Researcher: The target is a STAS-like domain-containing protein from an unclassified Clostridium.

Target sequence: MENEIKLFDVISSNNAETPTQGDLAYNEILPIIRDFLVKEKRFYINFENINNITTAFLNNSIGKLFFELDGKKLEELMAFRGFVNQSQVKTLRHSIANAISLSRVNYKKVSN

Starting nanobody sequence: EVQLVESGGGLVQAGGSLRLSCVASGIDLDLIYLAWYRQPPGNERDWVATISGDDTKYADSVKGRFTVSRDNAKNTLYLQMNSLEPEDTATYYCWDSFLDIWGQGTLVTVSS

Predicted complex (target, then binder):
Amino acid sequence: MENEIKLFDVISSNNAETPTQGDLAYNEILPIIRDFLVKEKRFYINFENINNITTAFLNNSIGKLFFELDGKKLEELMAFRGFVNQSQVKTLRHSIANAISLSRVNYKKVSN
Amino acid sequence: EVQLVESGGGLVQAGGSLRLSCVASGIDLDLIYLAWYRQPPGNERDWVATISGDDTKYADSVKGRFTVSRDNAKNTLYLQMNSLEPEDTATYYCWDSFLDIWGQGTLVTVSS
């Protein structure tokens, strides 16, 4: 099987709605994703069987990765699939775009 | 349905310029990691340029000659190609890292 994290398997729910669910998902996927980045392997987060997704969940699960891990590698190696509709795609793209923007400001501040 | 469609390819003499377009439908291109690749005849796809937010990167072979940009209002990614050389002859593809999707490509032929 491809390098894939099935979000449903991570949260055991069709609904990815709360910041608490987001934090729990983050803690589970972080070490897995870190390993993919170290090995420079492309991987997918699969949203199959997830009916509802909120920005609160996404910010605390996927967005936080950009503050802990190499954001450039995440942008290159992390992809997404399995969405039930375009609204979910738009929600995730917006959350990720914001996380990229905010994390780059912080990295520039710290690195300078 | 999510699609990327390239256009603007054609035949051009060495030293000339072309602007390629990649129009997205079904997704917004805002702030997300996007790239141009090219496939010379009989060869593998080679990375050309990347844009993520306002950050751009270029392959050494095109640096200073090609410029990637984005018009969010038109949901379009551009590749401005100047000082074209016969070695730039290839089918050019746009790629969205987020969903791991490719356009169908547009052929650029640079005559000596």

All structures and changes in binding discussed here are computed predictions, unconfirmed by measurement.

Numbering each chain sequentially, is predicted binding worse or better with Y to R at position 33 of the nanobody?

Modeller: Better, so this mutant becomes the parent sequence. In CDR1, the tyrosine rests against the target's E75 and E76, and arginine does the same. A positive side chain plausibly suits these acidic residues, though no salt bridge appears. The binder's L31 loses contact with the target's A97.

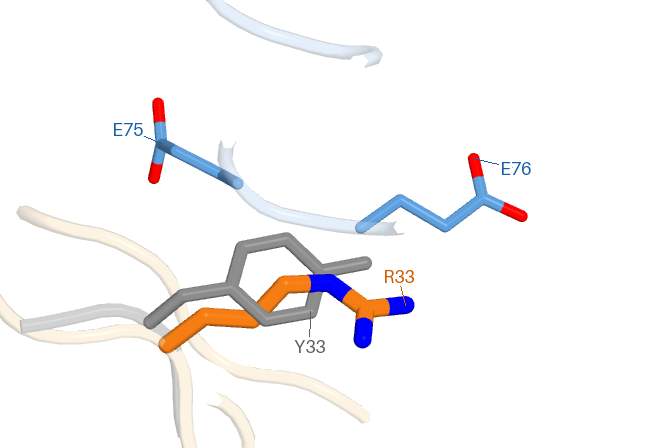
Y to R at position 33 beside E75 and E76, with the old side chain gray, the new one orange and target residues blue. Dashes in these pictures mark polar contacts in a single prediction; the description keeps to bonds found in a majority of the models.

Researcher: What's the binding verdict on R to S at position 33?

Modeller: Very unfavorable: much weaker predicted binding. Serine only grazes the target's E75 and no longer reaches E76. Two hydrogen bonds also go, from the binder's D28 backbone to the target's R93 and from the binder's S97 to the target's E75 backbone. The effects seem to spread beyond the shortened side chain. Arginine stays.

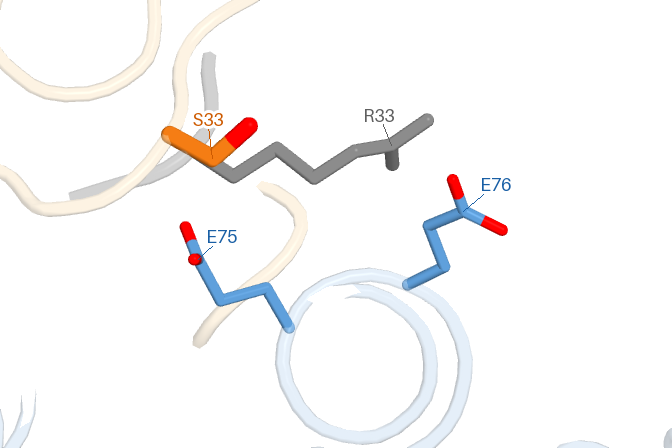
R to S at position 33, with the target's E75 and E76.

Researcher: Are D to E at position 30 and D to W at position 55 likely to make the binder stickier?

Modeller: No, likely far less sticky. In CDR1, D30 sits against the target's A97, which glutamate hardly reaches. In CDR2, tryptophan lies against the target's K72 but cannot keep the salt bridge D55 makes with it. The binder's D28 also loses its backbone bond to the target's R93. Either change could be responsible, and neither is kept.

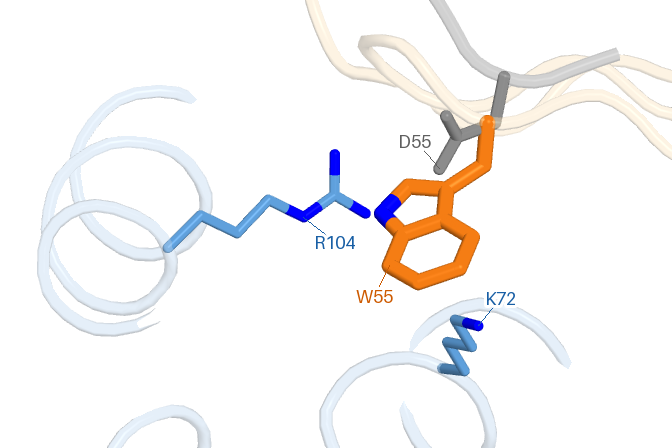
D to W at position 55, with the target's K72 and R104.

Researcher: Is the mutant with G to Q at position 53 and D to W at position 100 a stronger or weaker binder than the parent sequence?

Modeller: Much weaker, by prediction. In the parent sequence, G53 in CDR2 skims the target's R104, while D100 in CDR3 lies against the target's Y44 and hydrogen-bonds to it. The mutant cannot be placed reliably on the target, so its contacts are unknown. Both changes add bulk and might crowd the interface, but their effects can't be separated.

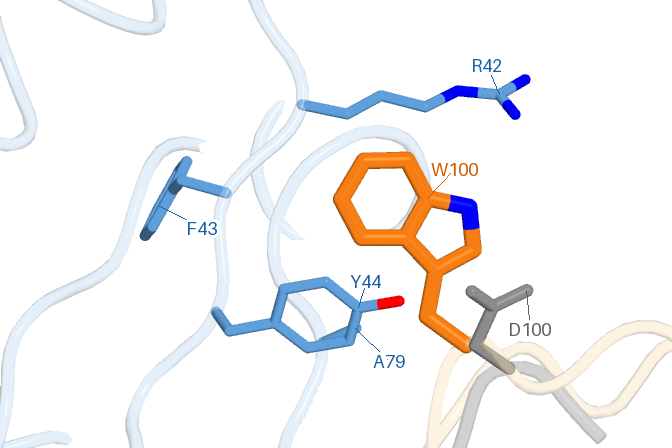
D to W at position 100, with the target's R42, F43, Y44 and A79.

Researcher: Does binding come out worse or better with G to Y at position 26?

Modeller: Far worse in the model. This CDR1 glycine just brushes the target's Q86 and K90, and tyrosine settles against Q86. That contact doesn't explain the drop. Glycine allows backbone shapes that other residues find costly, and the loop may need one here.

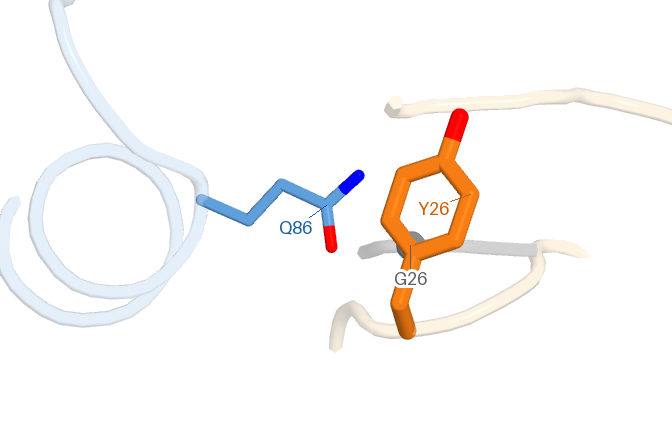
G to Y at position 26, with the target's Q86.

Researcher: What's the verdict on D to E at position 28 together with I to Y at position 32?

Modeller: Strongly unfavorable, with much weaker binding expected. In CDR1, D28 hydrogen-bonds to the target's H94 and, through its backbone, to R93; glutamate holds no lasting contact. I32 leans on the target's R93, whereas tyrosine lies against A97 and I100. The binder's S97 also loses its backbone bond to the target's R42. New packing apparently fails to repay the lost bonds, though neither change can be blamed alone.

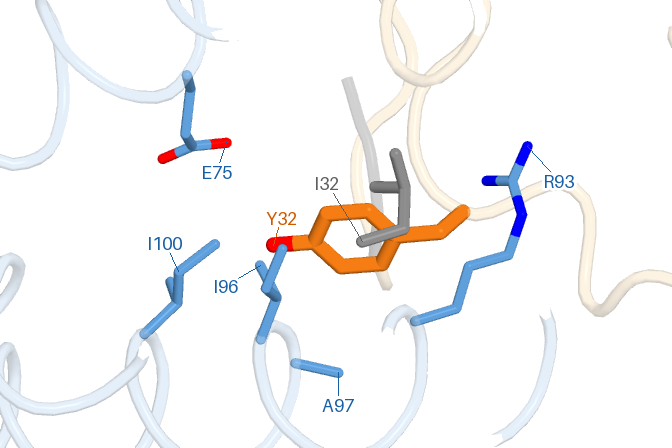
I to Y at position 32, with the target's E75, R93, I96, A97 and I100.

Researcher: Is L to E at position 29 likely to make the binder stickier?

Modeller: No, it is predicted to be much less sticky. L29 in CDR1 has only a glancing contact with the target's R93, while glutamate gains a salt bridge with K90 and a hydrogen bond to H94. However, the binder's D28 loses its backbone bond to R93. Leucine may support the loop's shape, which could matter more than the new polar contacts.

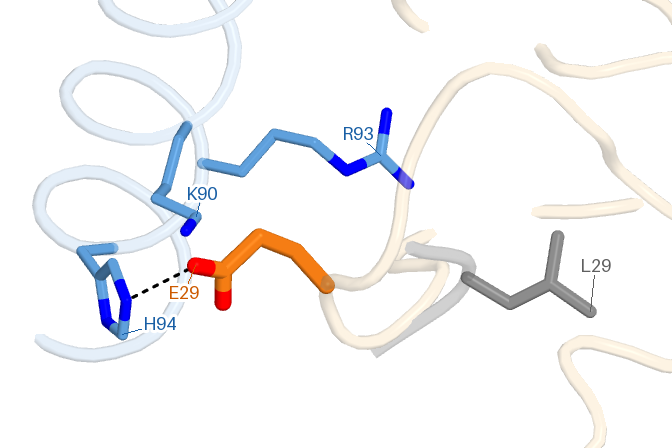
L to E at position 29, with the old binder laid onto the new pose and the target's K90, R93 and H94.

Researcher: Is the mutant with L to F at position 29 and S to T at position 52 stronger or weaker than the parent sequence?

Modeller: Predicted to be far weaker. Phenylalanine finds no stable contact with the target. In CDR2, S52 hydrogen-bonds to the target's E75, but threonine, despite keeping a hydroxyl, scarcely reaches it. The binder also loses D28's backbone bond to R93, R33's contact with E76 and D55's salt bridge with K72. Both loops seem disturbed, and either change could contribute.

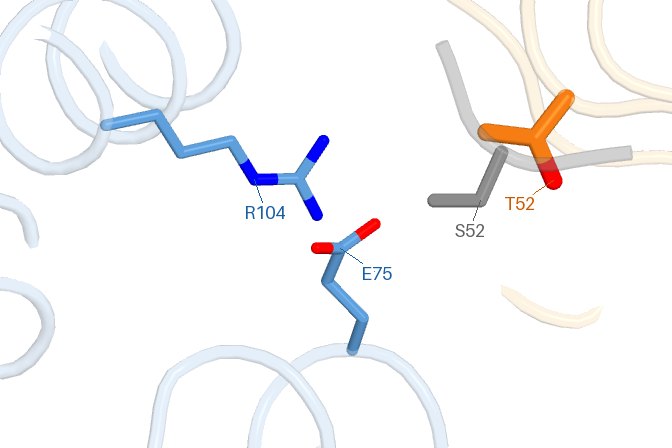
S to T at position 52, with the target's E75 and R104.

Researcher: Is binding worse or better with I to L at position 32 and K to D at position 57?

Modeller: Better, according to the prediction, and both enter the parent sequence. Leucine keeps isoleucine's contact with the target's R93 and adds A97, so its different branching may fit that helix well. Position 57, in CDR2, has no consistent target contact as lysine or aspartate, though the charge reversal could act at a distance. The binder's D55 loses its salt bridge with the target's K72. The gain belongs to the pair, since neither change appears alone.

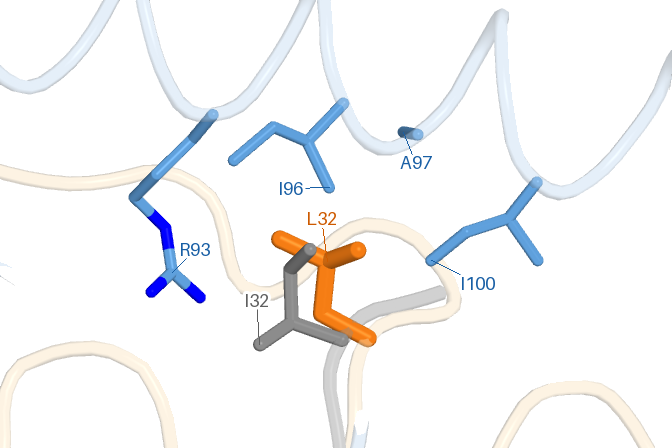
I to L at position 32, with the target's R93, I96, A97 and I100.

Researcher: What's the binding verdict on R to T at position 33?

Modeller: Indifferent: no real change is predicted, so arginine stays. Threonine trades arginine's packing against the target's E75 and E76 for a hydrogen bond to E75, and the binder's S97 gains one to the target's R42. These may offset the loss. A positive charge doesn't seem essential here, although serine's showing suggests that a hydroxyl alone isn't enough.

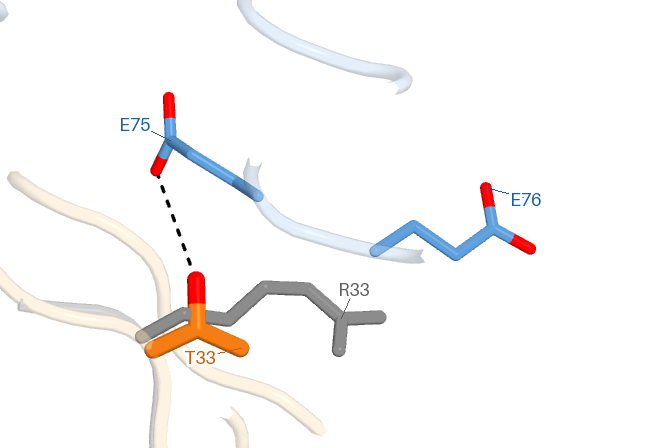
R to T at position 33, with the target's E75 and E76.

Researcher: Are L to Y at position 29 and G to D at position 53 likely to make the binder stickier?

Modeller: No, likely much less sticky. The light contacts with the target's R93 and R104 vanish, and neither new residue engages it steadily. The binder's R33 gains a salt bridge with E75 but leaves E76, while its I27 and D28 both let go of R93. That fits a role for L29 in shaping CDR1, though the aspartate may share the blame.

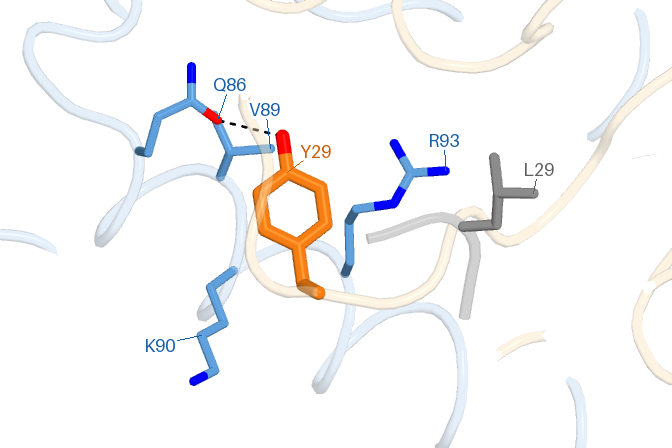
L to Y at position 29, with the old binder laid onto the new pose and the target's Q86, V89, K90 and R93.

Researcher: Is the mutant with D to E at position 55 stronger or weaker than the parent sequence?

Modeller: Neither; it is predicted to be about on par and isn't carried forward. Aspartate now only brushes the target's R104, while the longer glutamate forms a salt bridge with K72. The binder's V2 also meets the target's V89. Surface salt bridges compete with water, which may be why this one brings no clear benefit.

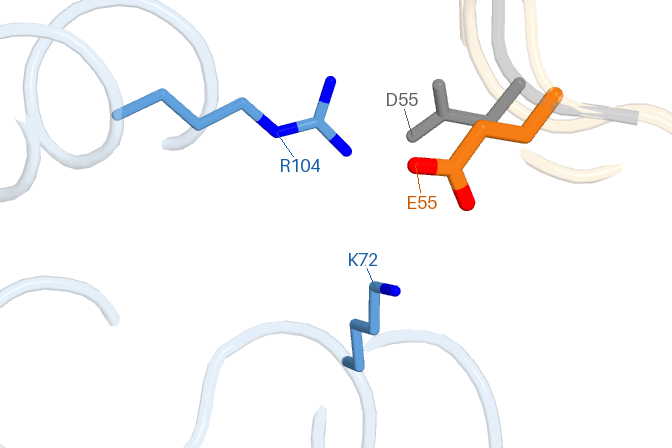
D to E at position 55, with the target's K72 and R104.

Researcher: Is binding worse or better with L to F at position 99?

Modeller: Much worse, as computed. L99 in CDR3 rests on the target's V89 and R93. Phenylalanine keeps V89 and reaches F80 and F83, but gives up R93. Aromatic neighbours would seem to suit it, so the contacts don't readily explain so large a loss; the rigid ring may fit less comfortably than leucine.

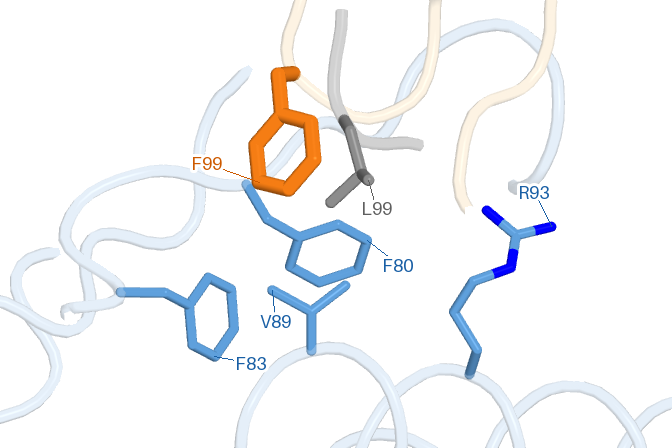
L to F at position 99, with the target's F80, F83, V89 and R93.

Researcher: What's the verdict on R to N at position 33?

Modeller: Very unfavorable: far weaker modelled binding. Asparagine touches the target's E75 and hydrogen-bonds to its backbone, but misses E76, and the binder's L99 comes away from the target's R93. Threonine also misses E76 without penalty, so reach alone can't be the explanation. The exact shape and bonding geometry probably matter.

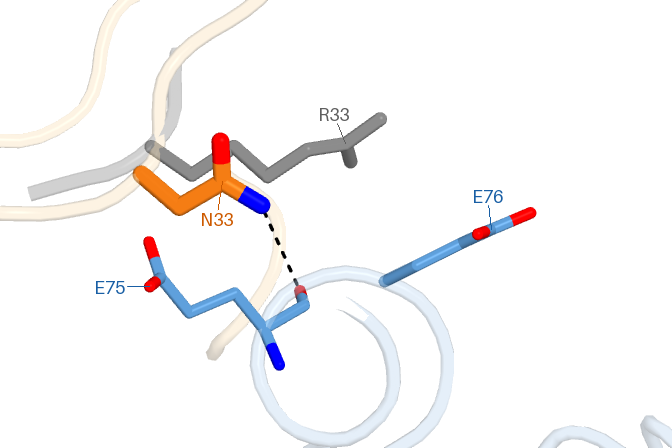
R to N at position 33, with the target's E75 and E76.

Researcher: Is F to A at position 98 likely to make the binder stickier?

Modeller: Yes, likely stickier, and this becomes the parent sequence. The CDR3 phenylalanine contacts the target's E75, M78, F80, I96 and I100. Alanine keeps only F80, including the hydrogen bond between their backbones. Meanwhile the binder's L31 gains the target's A97 and I100, and its L32 gains I96, although L99 loses R93. Removing the ring may let CDR1 settle closer to the helix.

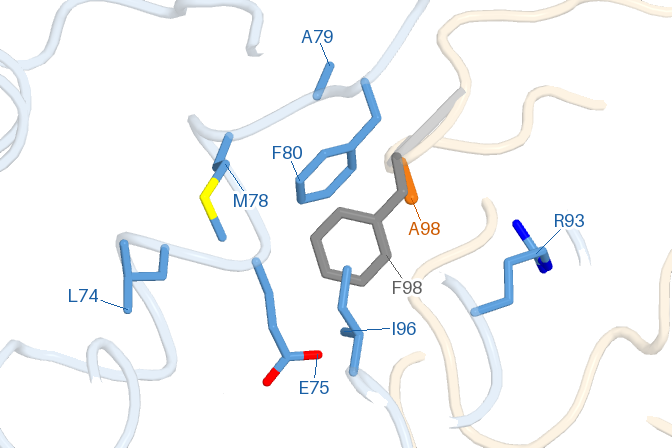
F to A at position 98, with the target's L74, E75, M78, A79, F80, R93 and I96.

Researcher: Is the mutant with S to L at position 52 stronger or weaker than the parent sequence?

Modeller: Far weaker, in the prediction. Serine hydrogen-bonds to the target's E75, which leucine's side chain cannot do, and no trustworthy bound arrangement emerges for the mutant. Together with the earlier threonine mutant, this suggests a need for a small hydrogen-bond donor here.

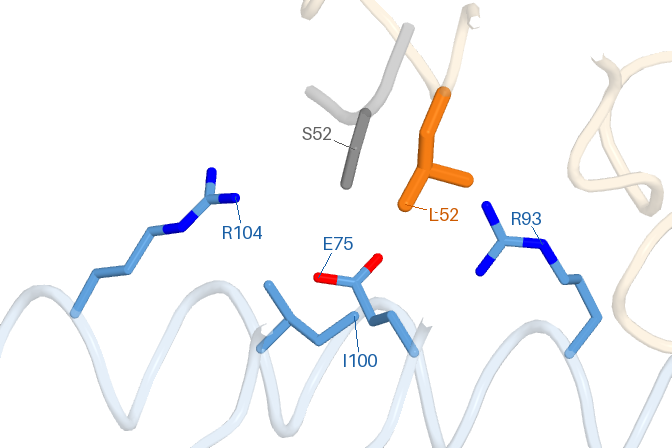
S to L at position 52, with the target's E75, R93, I100 and R104.

Researcher: On the current parent sequence, is binding worse or better with L to E at position 29?

Modeller: Predicted to be much worse again. Leucine's slight touch on the target's R93 goes, and this time glutamate finds no steady partner. The binder's D28 loses its bonds to both R93 and H94, and L31 leaves A97. The neighbours' losses again suggest that leucine holds CDR1 in shape.

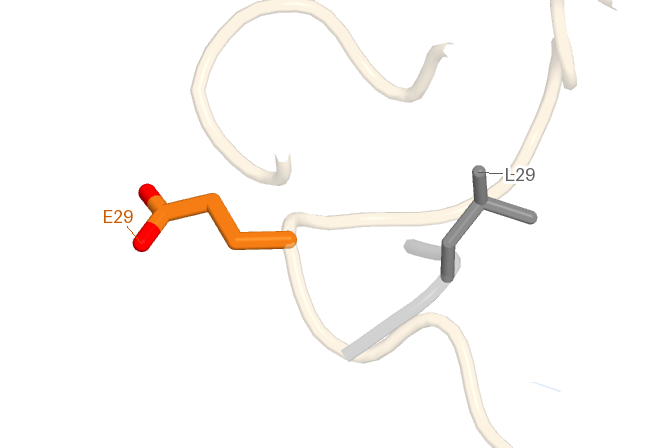
L to E at position 29, with the old binder laid onto the new pose and no target residue near enough to draw.

Researcher: Which design is best overall?

Modeller: The one with Y to R at position 33, I to L at position 32, K to D at position 57 and F to A at position 98. It is predicted to bind far better than the start, with a confidently modelled interface.

Its sequence is: EVQLVESGGGLVQAGGSLRLSCVASGIDLDLLRLAWYRQPPGNERDWVATISGDDTDYADSVKGRFTVSRDNAKNTLYLQMNSLEPEDTATYYCWDSALDIWGQGTLVTVSS

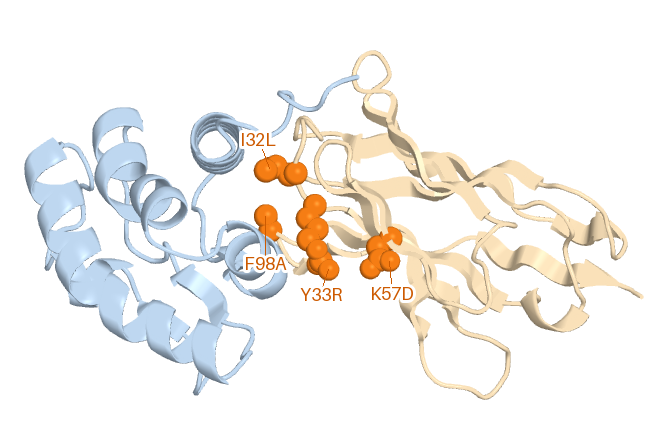
The whole final complex, with the target pale blue, the binder pale orange and side chains that differ from the start as orange spheres.

Researcher: What does this target want from a binder?

Modeller: The predictions favor a CDR1 that lies along the target's helix from R93 to I100. The binder's I27, D30, L31 and L32 supply the packing, while D28 hydrogen-bonds to R93 and H94. Every mutant that loses D28's backbone bond fares much worse. Facing the target's acidic E75, they favor arginine at binder position 33, with threonine comparable, and a small serine at 52.

In CDR3, they favor alanine over phenylalanine at 98, bonded to the backbone of the target's F80, and leucine at 99 against V89. Around these, the binder's acidic D96 pairs with R93, W95 and S97 engage R42, and D100 meets R42 and Y44, though none of those four is varied alone.

The predictions argue against replacing the binder's G26 or L29, against serine or asparagine at 33, and against extra bulk at 52 or 99. An added salt bridge or aromatic contact is no guarantee of improvement; keeping the loops seated appears to matter more.